Client: How does a small protein grip a surface that mixes greasy side chains, exposed strand backbone and acidic groups that prefer water? The target is a DUF4440 domain-containing protein from Xanthomonadaceae.

Target sequence: MHIKEYEERLRIAMLRSDVAELEVLIDDALLFVGPDGGIYTKADDLQLHRSGAQRMTQADWQAMEVRSYGTTCVTVVTAQLSGTLMEVPFAGQFRYVRTWVQREGIWRVVAGSVSPIAAPGI

Starting minibinder, 64 residues: SEKEEIKKAAEEIREELLEIGKELGDKDTEKRIFFFLRLNSNNEYVVTGFADGRQITKKVKKRN

Co-folded model of the target and the binder:
Amino acid sequence: MHIKEYEERLRIAMLRSDVAELEVLIDDALLFVGPDGGIYTKADDLQLHRSGAQRMTQADWQAMEVRSYGTTCVTVVTAQLSGTLMEVPFAGQFRYVRTWVQREGIWRVVAGSVSPIAAPGI
Amino acid sequence: SEKEEIKKAAEEIREELLEIGKELGDKDTEKRIFFFLRLNSNNEYVVTGFADGRQITKKVKKRN
């Protein structure tokens, strides 16, 4: 299974708040850097989905760069995201960097970050 | 409740970002507001809003 298929599984899992699928796709030792520079873990991410505090209505992978290094793969995804945080609407374009590691034929995200993409003229 | 506090924080951030956009003559700020919610190591919900390279952060204590 190519890493682009794993990225698509992740996209769908995020849209559906599919905690069972996220459990499979995300490594237990995940380190993720948010757009504000904060660090959060797999447990933090799953709790947001379980609680329903954040709901996605759009997660479009608009572009993807892939670099492969044997059992390590880095993806850079340009994403359009929309949804609500506690019913307050949001929308924006972001760039994710994710590091995937394959163990026993399964790829999992071990690290990542997301940065907002500024609008033209800013 | 902590849910209502998070919602209020997001609404306040949205209003502040919209006011900044209006002061800058930007008619489309509301189409580019995004939120990020996380739990930090101090057991606080951190609500961050973004618009066009600006960000505003508010914190809400998680109740045990």
């Amino acid at each position: 299974m190519h890493i682009k298929e794993y990225e698509e599984r992740l996209r769908i899992a995020m849209l559906r708040s599919d905690v069972a699928e996220l459990e499979v796709l995300i490594d237990d030792a995940l380190l993720f850097v948010g757009p504000d520079g904060g660090i959060y873990t797999k447990a933090d991410d799953l709790q947001l989905h379980r609680s329903g505090a954040q709901r996605m209505t759009q997660a479009d992978w608009q572009a993807m760069e892939v670099r492969s290094y044997g059992t390590t793969c880095v993806t850079v995804v340009t994403a359009q995201l929309s949804g609500t945080l506690m019913e307050v609407p949001f929308a924006g374009q972001f760039r994710y960097v994710r590091t995937w590691v394959q163990r026993e034929g399964i790829w999992r995200v071990v690290a990542g970050s997301v940065s907002p993409i500024a609008a033209p003229g800013i | 409740s902590e849910k209502e506090e998070i919602k209020k924080a997001a609404e306040e951030i949205r209003e502040e970002l919209l006011e900044i956009g209006k002061e800058l003559g930007d008619k489309d700020t509301e189409k580019r507001i995004f939120f990020f919610l996380r739990l930090n190591s101090n057991n606080e919900y951190v609500v961050t809003g973004f618009a066009d390279g600006r960000q505003i952060t508010k914190k809400v204590k998680k109740r045990n």

Consultant: It has to cover the greasy parts while giving polar groups partners. Every structure and binding verdict here comes from computation rather than experiment. At the start, the binder's first helix lies against target Met86, Glu87 and Val88. Its first strand makes a backbone hydrogen bond with target Ala91 and runs past target Phe90 and Leu85 toward Asp36. Each round alters the working design, the best so far.

Client: The first round combines K3Y and F36W. Binder Lys3 touches target Met86, and binder Phe36 meets target Phe32, Gly34, Pro35 and Tyr40. Is binding enhanced?

Consultant: No, predicted binding is essentially unaltered. Both positions keep their partners. Tyr3 adds a hydrogen bond to target Glu87, while Trp36 bonds to target Tyr40 and reaches Asp36 and Val114. The new bonds may only repay the cost of displacing water. Neither substitution is kept.

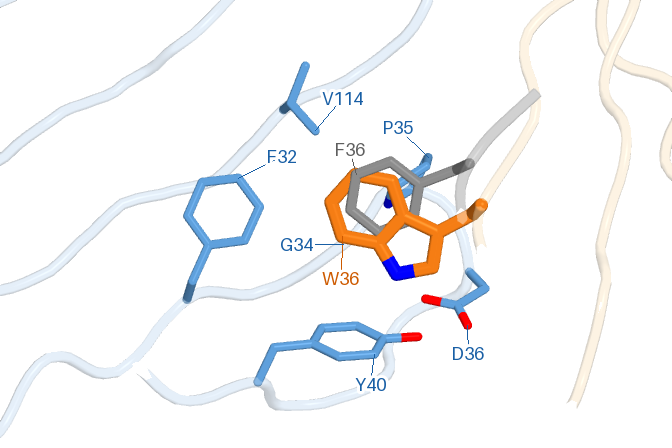
F36W, with the old side chain gray, the new one orange, and target residues including Phe32, Pro35 and Tyr40 blue. Only one of the repeated predictions is pictured each time, with dashes for its possible hydrogen bonds; a bond that most other predictions lack is treated as absent in the text.

Client: Binder Phe35 rests on target Leu85, Val88 and Phe90. What happens to binding with F35V?

Consultant: It is roughly unchanged in the prediction, so Phe35 stays. Valine reaches only Leu85, and binder Phe36 loses target Gly34. Since shrinking the side chain costs so little, the aromatic ring is probably dispensable.

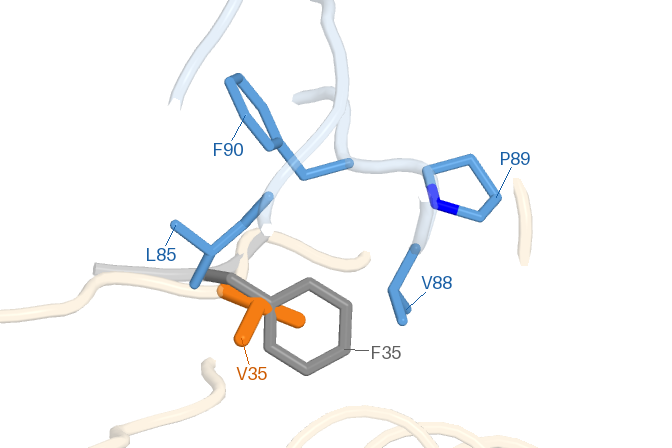
F35V beside target Leu85, Val88 and Phe90.

Client: Binder Phe34 touches target Phe90 and Phe94, while binder Arg38 meets target Gly38 and forms a salt bridge with Asp36. Does binding get worse or better with F34V plus R38Y?

Consultant: Most likely neither, by the prediction, and the pair is dropped. Val34 keeps both phenylalanines and adds target Gly92. Tyr38 trades the arginine's contacts for target Phe32 and Tyr40. A gain at one position could be masking a loss at the other.

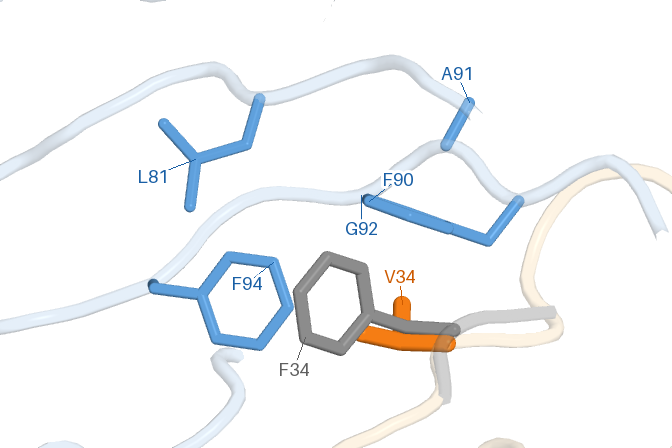
F34V beside target Phe90, Gly92 and Phe94.

Client: Back to binder Phe35, against target Leu85, Val88 and Phe90. Does the design bind better with F35L?

Consultant: Yes, it is predicted to bind better, and F35L enters the working design. Leucine holds the same partners, although binder Phe36 loses target Gly34. It plausibly has the reach that valine lacks while fitting this nonpolar patch more easily than a rigid ring.

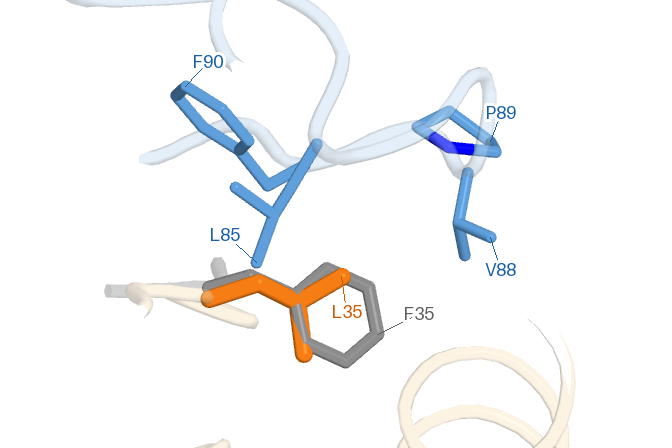
F35L beside target Leu85, Val88 and Phe90.

Client: Lys31, in a binder loop, only grazes target Ala91 and Gly92. How does K31R compare with the working design in affinity?

Consultant: Its predicted affinity matches closely. Arginine skims the same residues and carries the same charge, so the target probably sees little difference. Lys31 stays.

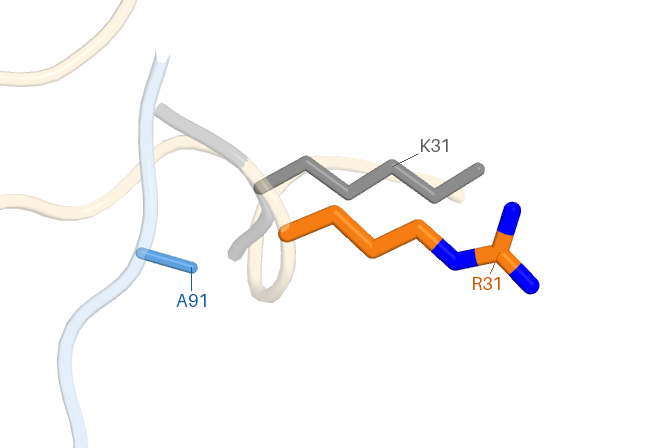
K31R near target Ala91.

Client: Its loop neighbour Arg32 has only slight contact with target Ala91. Would R32I bind less well than the working design?

Consultant: No, about as well, as modelled, and it is not kept. Isoleucine is just as peripheral. Binder Arg38 regains target Gly38 and its salt bridge to Asp36, contacts that come and go between models, with no evident benefit here.

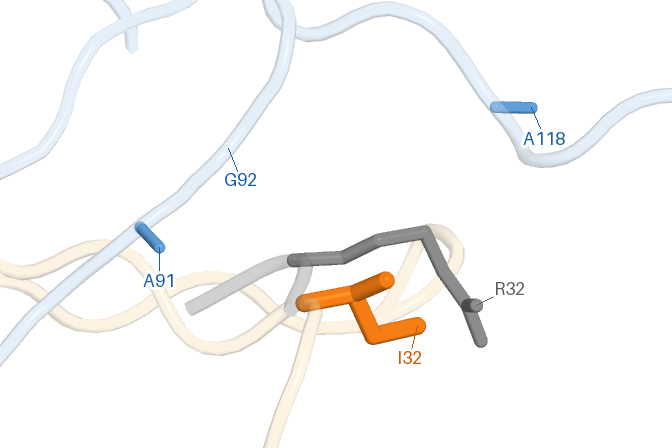
R32I near target Ala91, Gly92 and Ala118.

Client: In the working design, Phe34 on the binder's first strand touches only target Phe94. Is binding enhanced by F34L?

Consultant: Yes, predicted binding is greatly enhanced, and F34L is carried forward. Leucine contacts target Ala91, Gly92, Gln93, Phe94 and Pro116. Binder Phe36 also recovers target Gly34, and binder Arg38 leaves target Tyr40 to pair with Asp36. Leucine's shape may let the whole strand settle closer. Valine brings no such gain, but it is shorter and comes paired with R38Y.

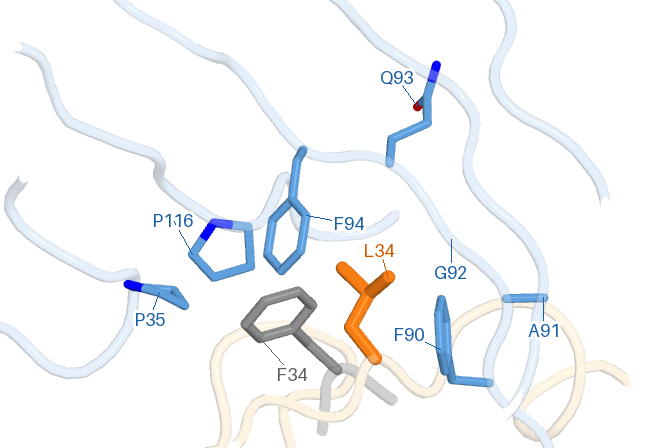
F34L among target Ala91, Gly92, Gln93, Phe94 and Pro116.

Client: Binder Arg38 now lies against target Gly38 and makes that salt bridge with Asp36. What happens if we go with R38Q?

Consultant: Predicted binding gets weaker, so Arg38 stays. Glutamine turns toward target Tyr40 and Leu48, binder Phe36 shifts partners, and binder Thr48 and Phe50 both lose target Asp36. A neutral amide cannot form the salt bridge, which may loosen the hold on that acidic loop.

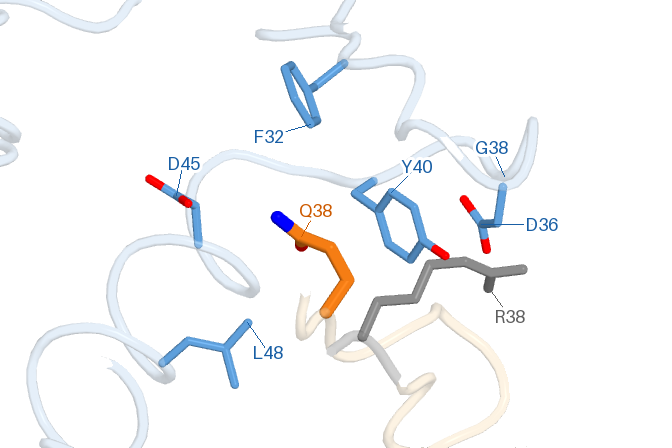
R38Q among target Asp36, Gly38, Tyr40 and Leu48.

Client: Binder Leu34 covers target Ala91 through Phe94, plus Pro116. Does binding get worse or better with L34K?

Consultant: Far worse, the prediction says, and Leu34 stays. Lysine retains most of those partners and even hydrogen-bonds to the backbone of target Ile117, though it loses Ala91 and binder Arg32 loses target Ala119. Placing a charge in these largely nonpolar surroundings probably costs more than the bond returns.

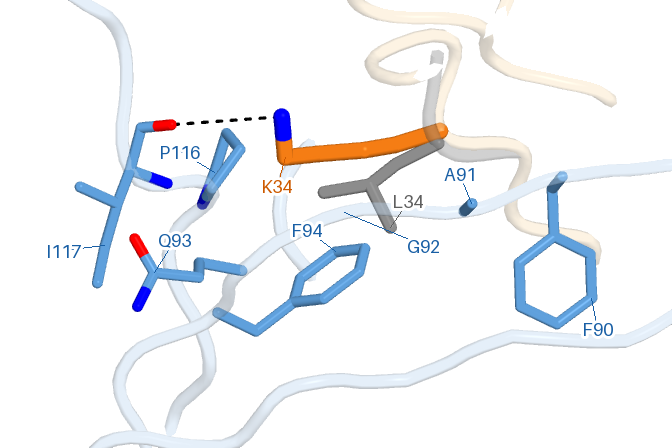
L34K among target Gly92, Phe94, Pro116 and Ile117.

Client: Val46, on the binder's second strand, brushes target Asp36. Gln55, on its third, brushes target Pro35 and Asp36. Does the design bind better with V46K and Q55G?

Consultant: No, it is expected to bind worse, and both are discarded. Lys46 forms a salt bridge with target Asp36, but binder Arg38 gives up its own and moves to target Tyr40 and Asp44. Gly55 makes no lasting contact. The positive charges may compete, or glycine may destabilize its strand; this round cannot separate the two.

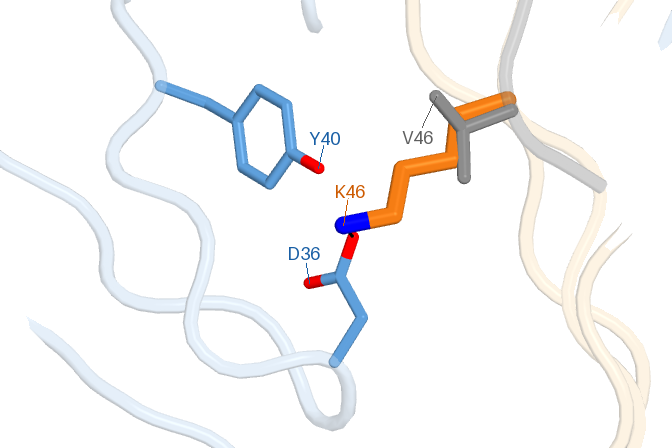
V46K near target Asp36 and Tyr40.

Client: On the binder's first helix, Lys8 has no consistent target contact and Glu11 just reaches target Val88. How does K8E with E11K compare in affinity?

Consultant: It closely matches the working design in computed affinity and is not adopted. Glu8 stays off the target and Lys11 still only skims Val88, while binder Arg32 gains a backbone hydrogen bond with target Ala91. Both charges probably face mostly water.

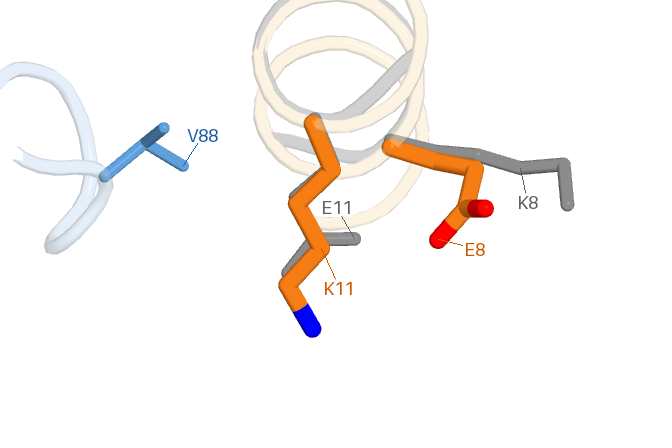
K8E and E11K with target Val88.

Client: Binder Lys3 leans on target Met86, and binder Ile33 shares a backbone hydrogen bond with target Ala91. Would K3M with I33M bind less well?

Consultant: No, it is predicted to bind better, and both join the working design. The methionines keep those same contacts. Further along, binder Arg38 adds target Tyr40, and binder Leu39 gains target Asp44 and Gln47. Met3 may be a better nonpolar partner for Met86, or Met33 may let the strand adjust, but neither can be credited alone.

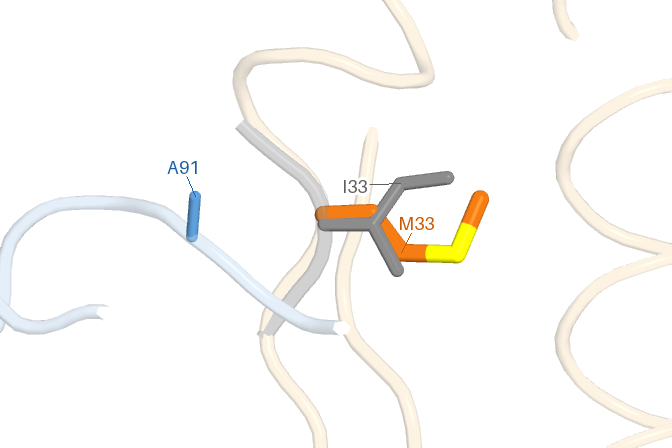
I33M beside target Ala91.

Client: Binder Arg38 now touches target Gly38 and Tyr40 while bridging to Asp36. Is binding enhanced by R38K?

Consultant: No, predicted binding is sharply diminished, so Arg38 remains. Lysine retains only Tyr40. Binder Leu34 also loses target Gly92 and Pro116, and binder Ile6 loses target Met86. Positive charge alone seems insufficient: arginine's longer reach and broad, flat tip may be what engages Asp36.

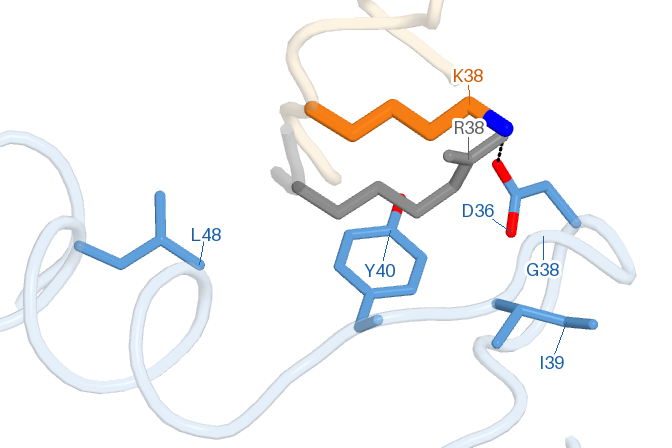
R38K among target Asp36, Gly38 and Tyr40.

Client: Binder Lys31 still sits at the fringe of target Ala91 and Gly92. What happens with K31W?

Consultant: Modelled binding gets much weaker, and Lys31 stays. Tryptophan makes the same faint contacts, so nothing local explains the drop. Binder Arg38 does lose target Gly38 and the Asp36 salt bridge, which suggests that bulk in the loop disturbs the strand beyond it.

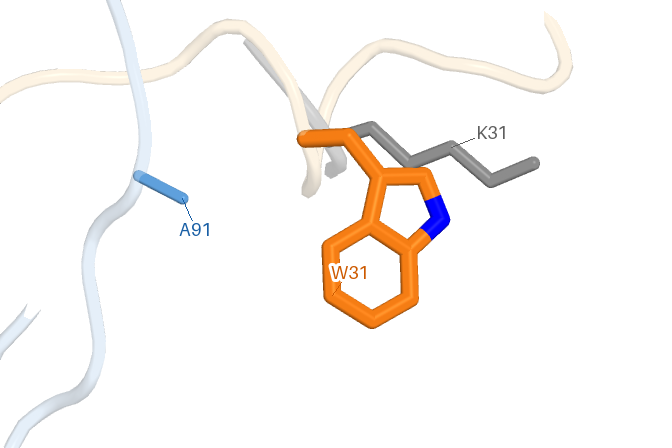
K31W near target Ala91.

Client: Binder Arg14, on the first helix, lies over target Val88 and Pro89. Binder Phe50, on the second strand, meets target Pro35, Asp36 and Pro116. Is binding worse or better with R14M and F50Y?

Consultant: Much worse, by the prediction, and neither is kept. Met14 holds only Val88. Tyr50 keeps Pro35 and Pro116 and hydrogen-bonds to the target backbone at Pro35 and Asp36, yet binder Leu39 loses target Asp44, Gln47 and Leu48. Either substitution might tilt the binder enough to lift that end of the first strand.

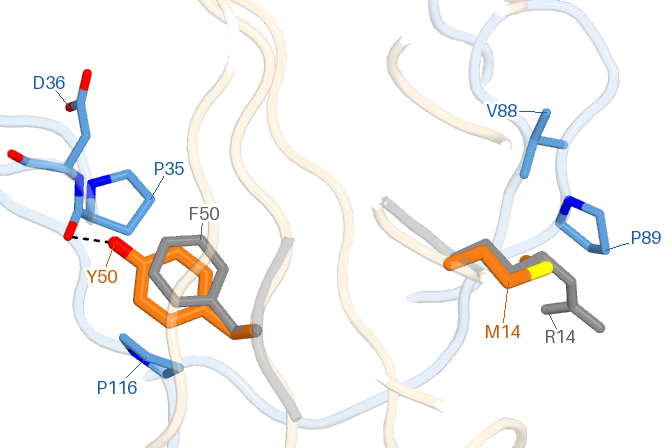
R14M and F50Y with target Pro35, Asp36, Val88, Pro89 and Pro116.

Client: Binder Arg32 lightly contacts target Ala91, Ala118, Ala119 and Pro120, and binder Gln55 rests against target Asp36. Does the design bind better with R32N and Q55E?

Consultant: No, far worse as computed, so both are dropped. Asn32 makes a backbone hydrogen bond with Ala91, Glu55 hardly reaches Asp36, and binder Leu39 again loses its partners. Repulsion between Glu55 and the target's aspartate is plausible, particularly as R32I is tolerated earlier, but asparagine could contribute too.

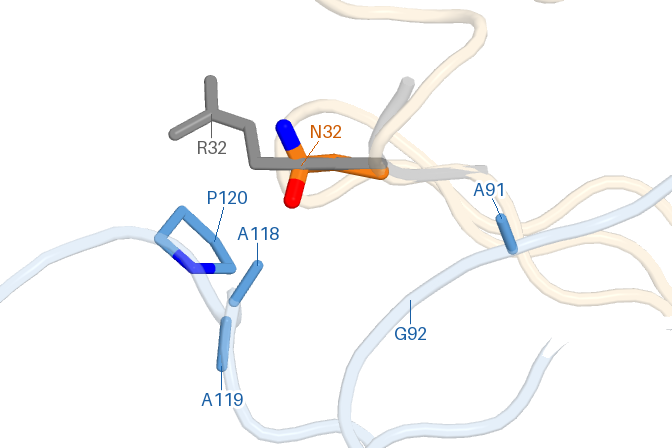
R32N near target Ala91, Ala118, Ala119 and Pro120.

Client: Binder Phe36 sits against target Gly34, Pro35 and Tyr40. How does F36S compare in affinity?

Consultant: Its predicted affinity falls short of the working design, which keeps Phe36. Serine touches only Pro35, and binder Leu39 comes away from the target. New backbone hydrogen bonds, from binder Arg32 to target Ala91 and binder Leu37 to target Tyr40, do not compensate. With tryptophan tolerated alongside K3Y, this position seems to need a large covering surface.

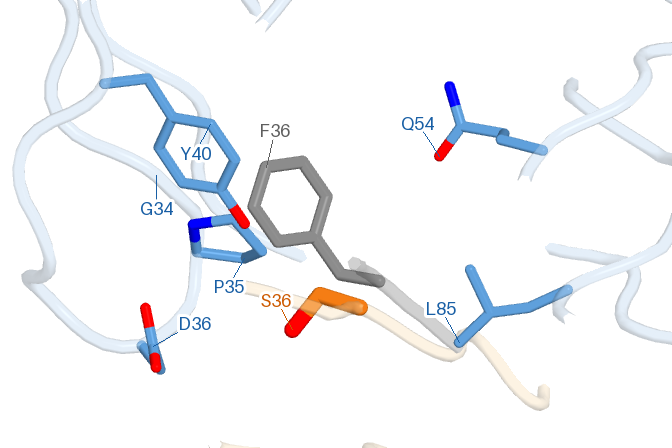
F36S beside target Gly34, Pro35 and Tyr40.

Client: Binder Lys7, on the first helix, touches target Met86 and forms a salt bridge with Glu87. Binder Leu34 meets target Gly92, Phe94 and Pro116. Would K7W with L34W bind less well?

Consultant: Yes, far less well in the prediction, and neither is adopted. Trp7 keeps Met86 without the salt bridge. Trp34 keeps Phe94 but exchanges Gly92 and Pro116 for target Leu81 and Phe90, and binder Leu39 disengages. Excess bulk at position 34 would fit leucine's advantage over phenylalanine, though the lost charge pair may also matter.

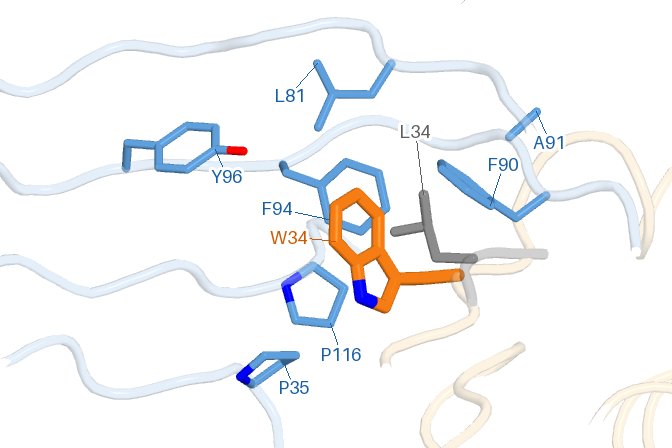
L34W among target Leu81, Phe90, Phe94 and Pro116.

Client: Leu39, on the binder's first strand, lies along the target's helical Asp44, Gln47 and Leu48. Is binding enhanced by L39H?

Consultant: No, expected binding is diminished, so Leu39 stays. Histidine replaces that packing with a hydrogen bond to Asp44, and binder Arg38 switches its salt bridge from target Asp36 to Asp45. The polar bond probably cannot make up for the lost packing and the displaced arginine.

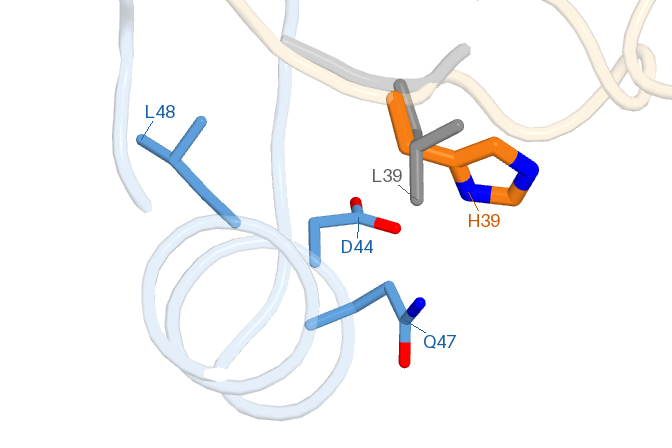
L39H beside target Asp44, Gln47 and Leu48.

Client: Which design comes out best overall?

Consultant: The one carrying K3M, I33M, F34L and F35L. It is predicted to bind far better than the start, and its interface is modelled with confidence.

Final sequence: SEMEEIKKAAEEIREELLEIGKELGDKDTEKRMLLFLRLNSNNEYVVTGFADGRQITKKVKKRN

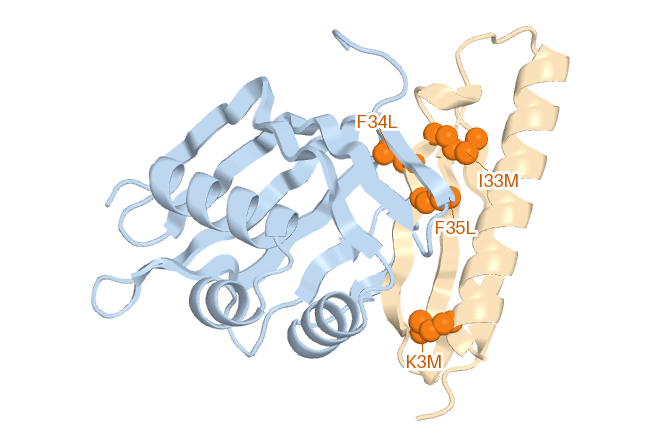
The whole final complex, with the target pale blue, the binder pale orange and side chains that differ from the start as orange spheres.

Client: So what does this target want from a binder?

Consultant: The predictions favor a mostly nonpolar first strand, bonded through the backbone at binder position 33 to target Ala91. Leucine does best among the residues tried at position 34, against target Gly92, Phe94 and Pro116, and at 35, against target Leu85, Val88 and Phe90. They also favor a large aromatic at 36 over target Pro35 and Tyr40, arginine at 38 toward target Asp36, and leucine at 39 along the target helix. Tyrosine at 38 is tolerated in an early pairing with F34V, so the salt bridge may not be the only solution. The binder's helix covers target Met86 through Pro89, and methionines at binder positions 3 and 33 are favored as a pair.

The predictions disfavor lysine at 34, serine at 36, lysine or glutamine at 38, histidine at 39 and tryptophan at 31. Paired substitutions warn, less firmly, against great bulk at 34 and new charges near target Asp36. Added hydrogen bonds repeatedly bring no predicted gain, so nonpolar side chains of fitting size look like the better investment here.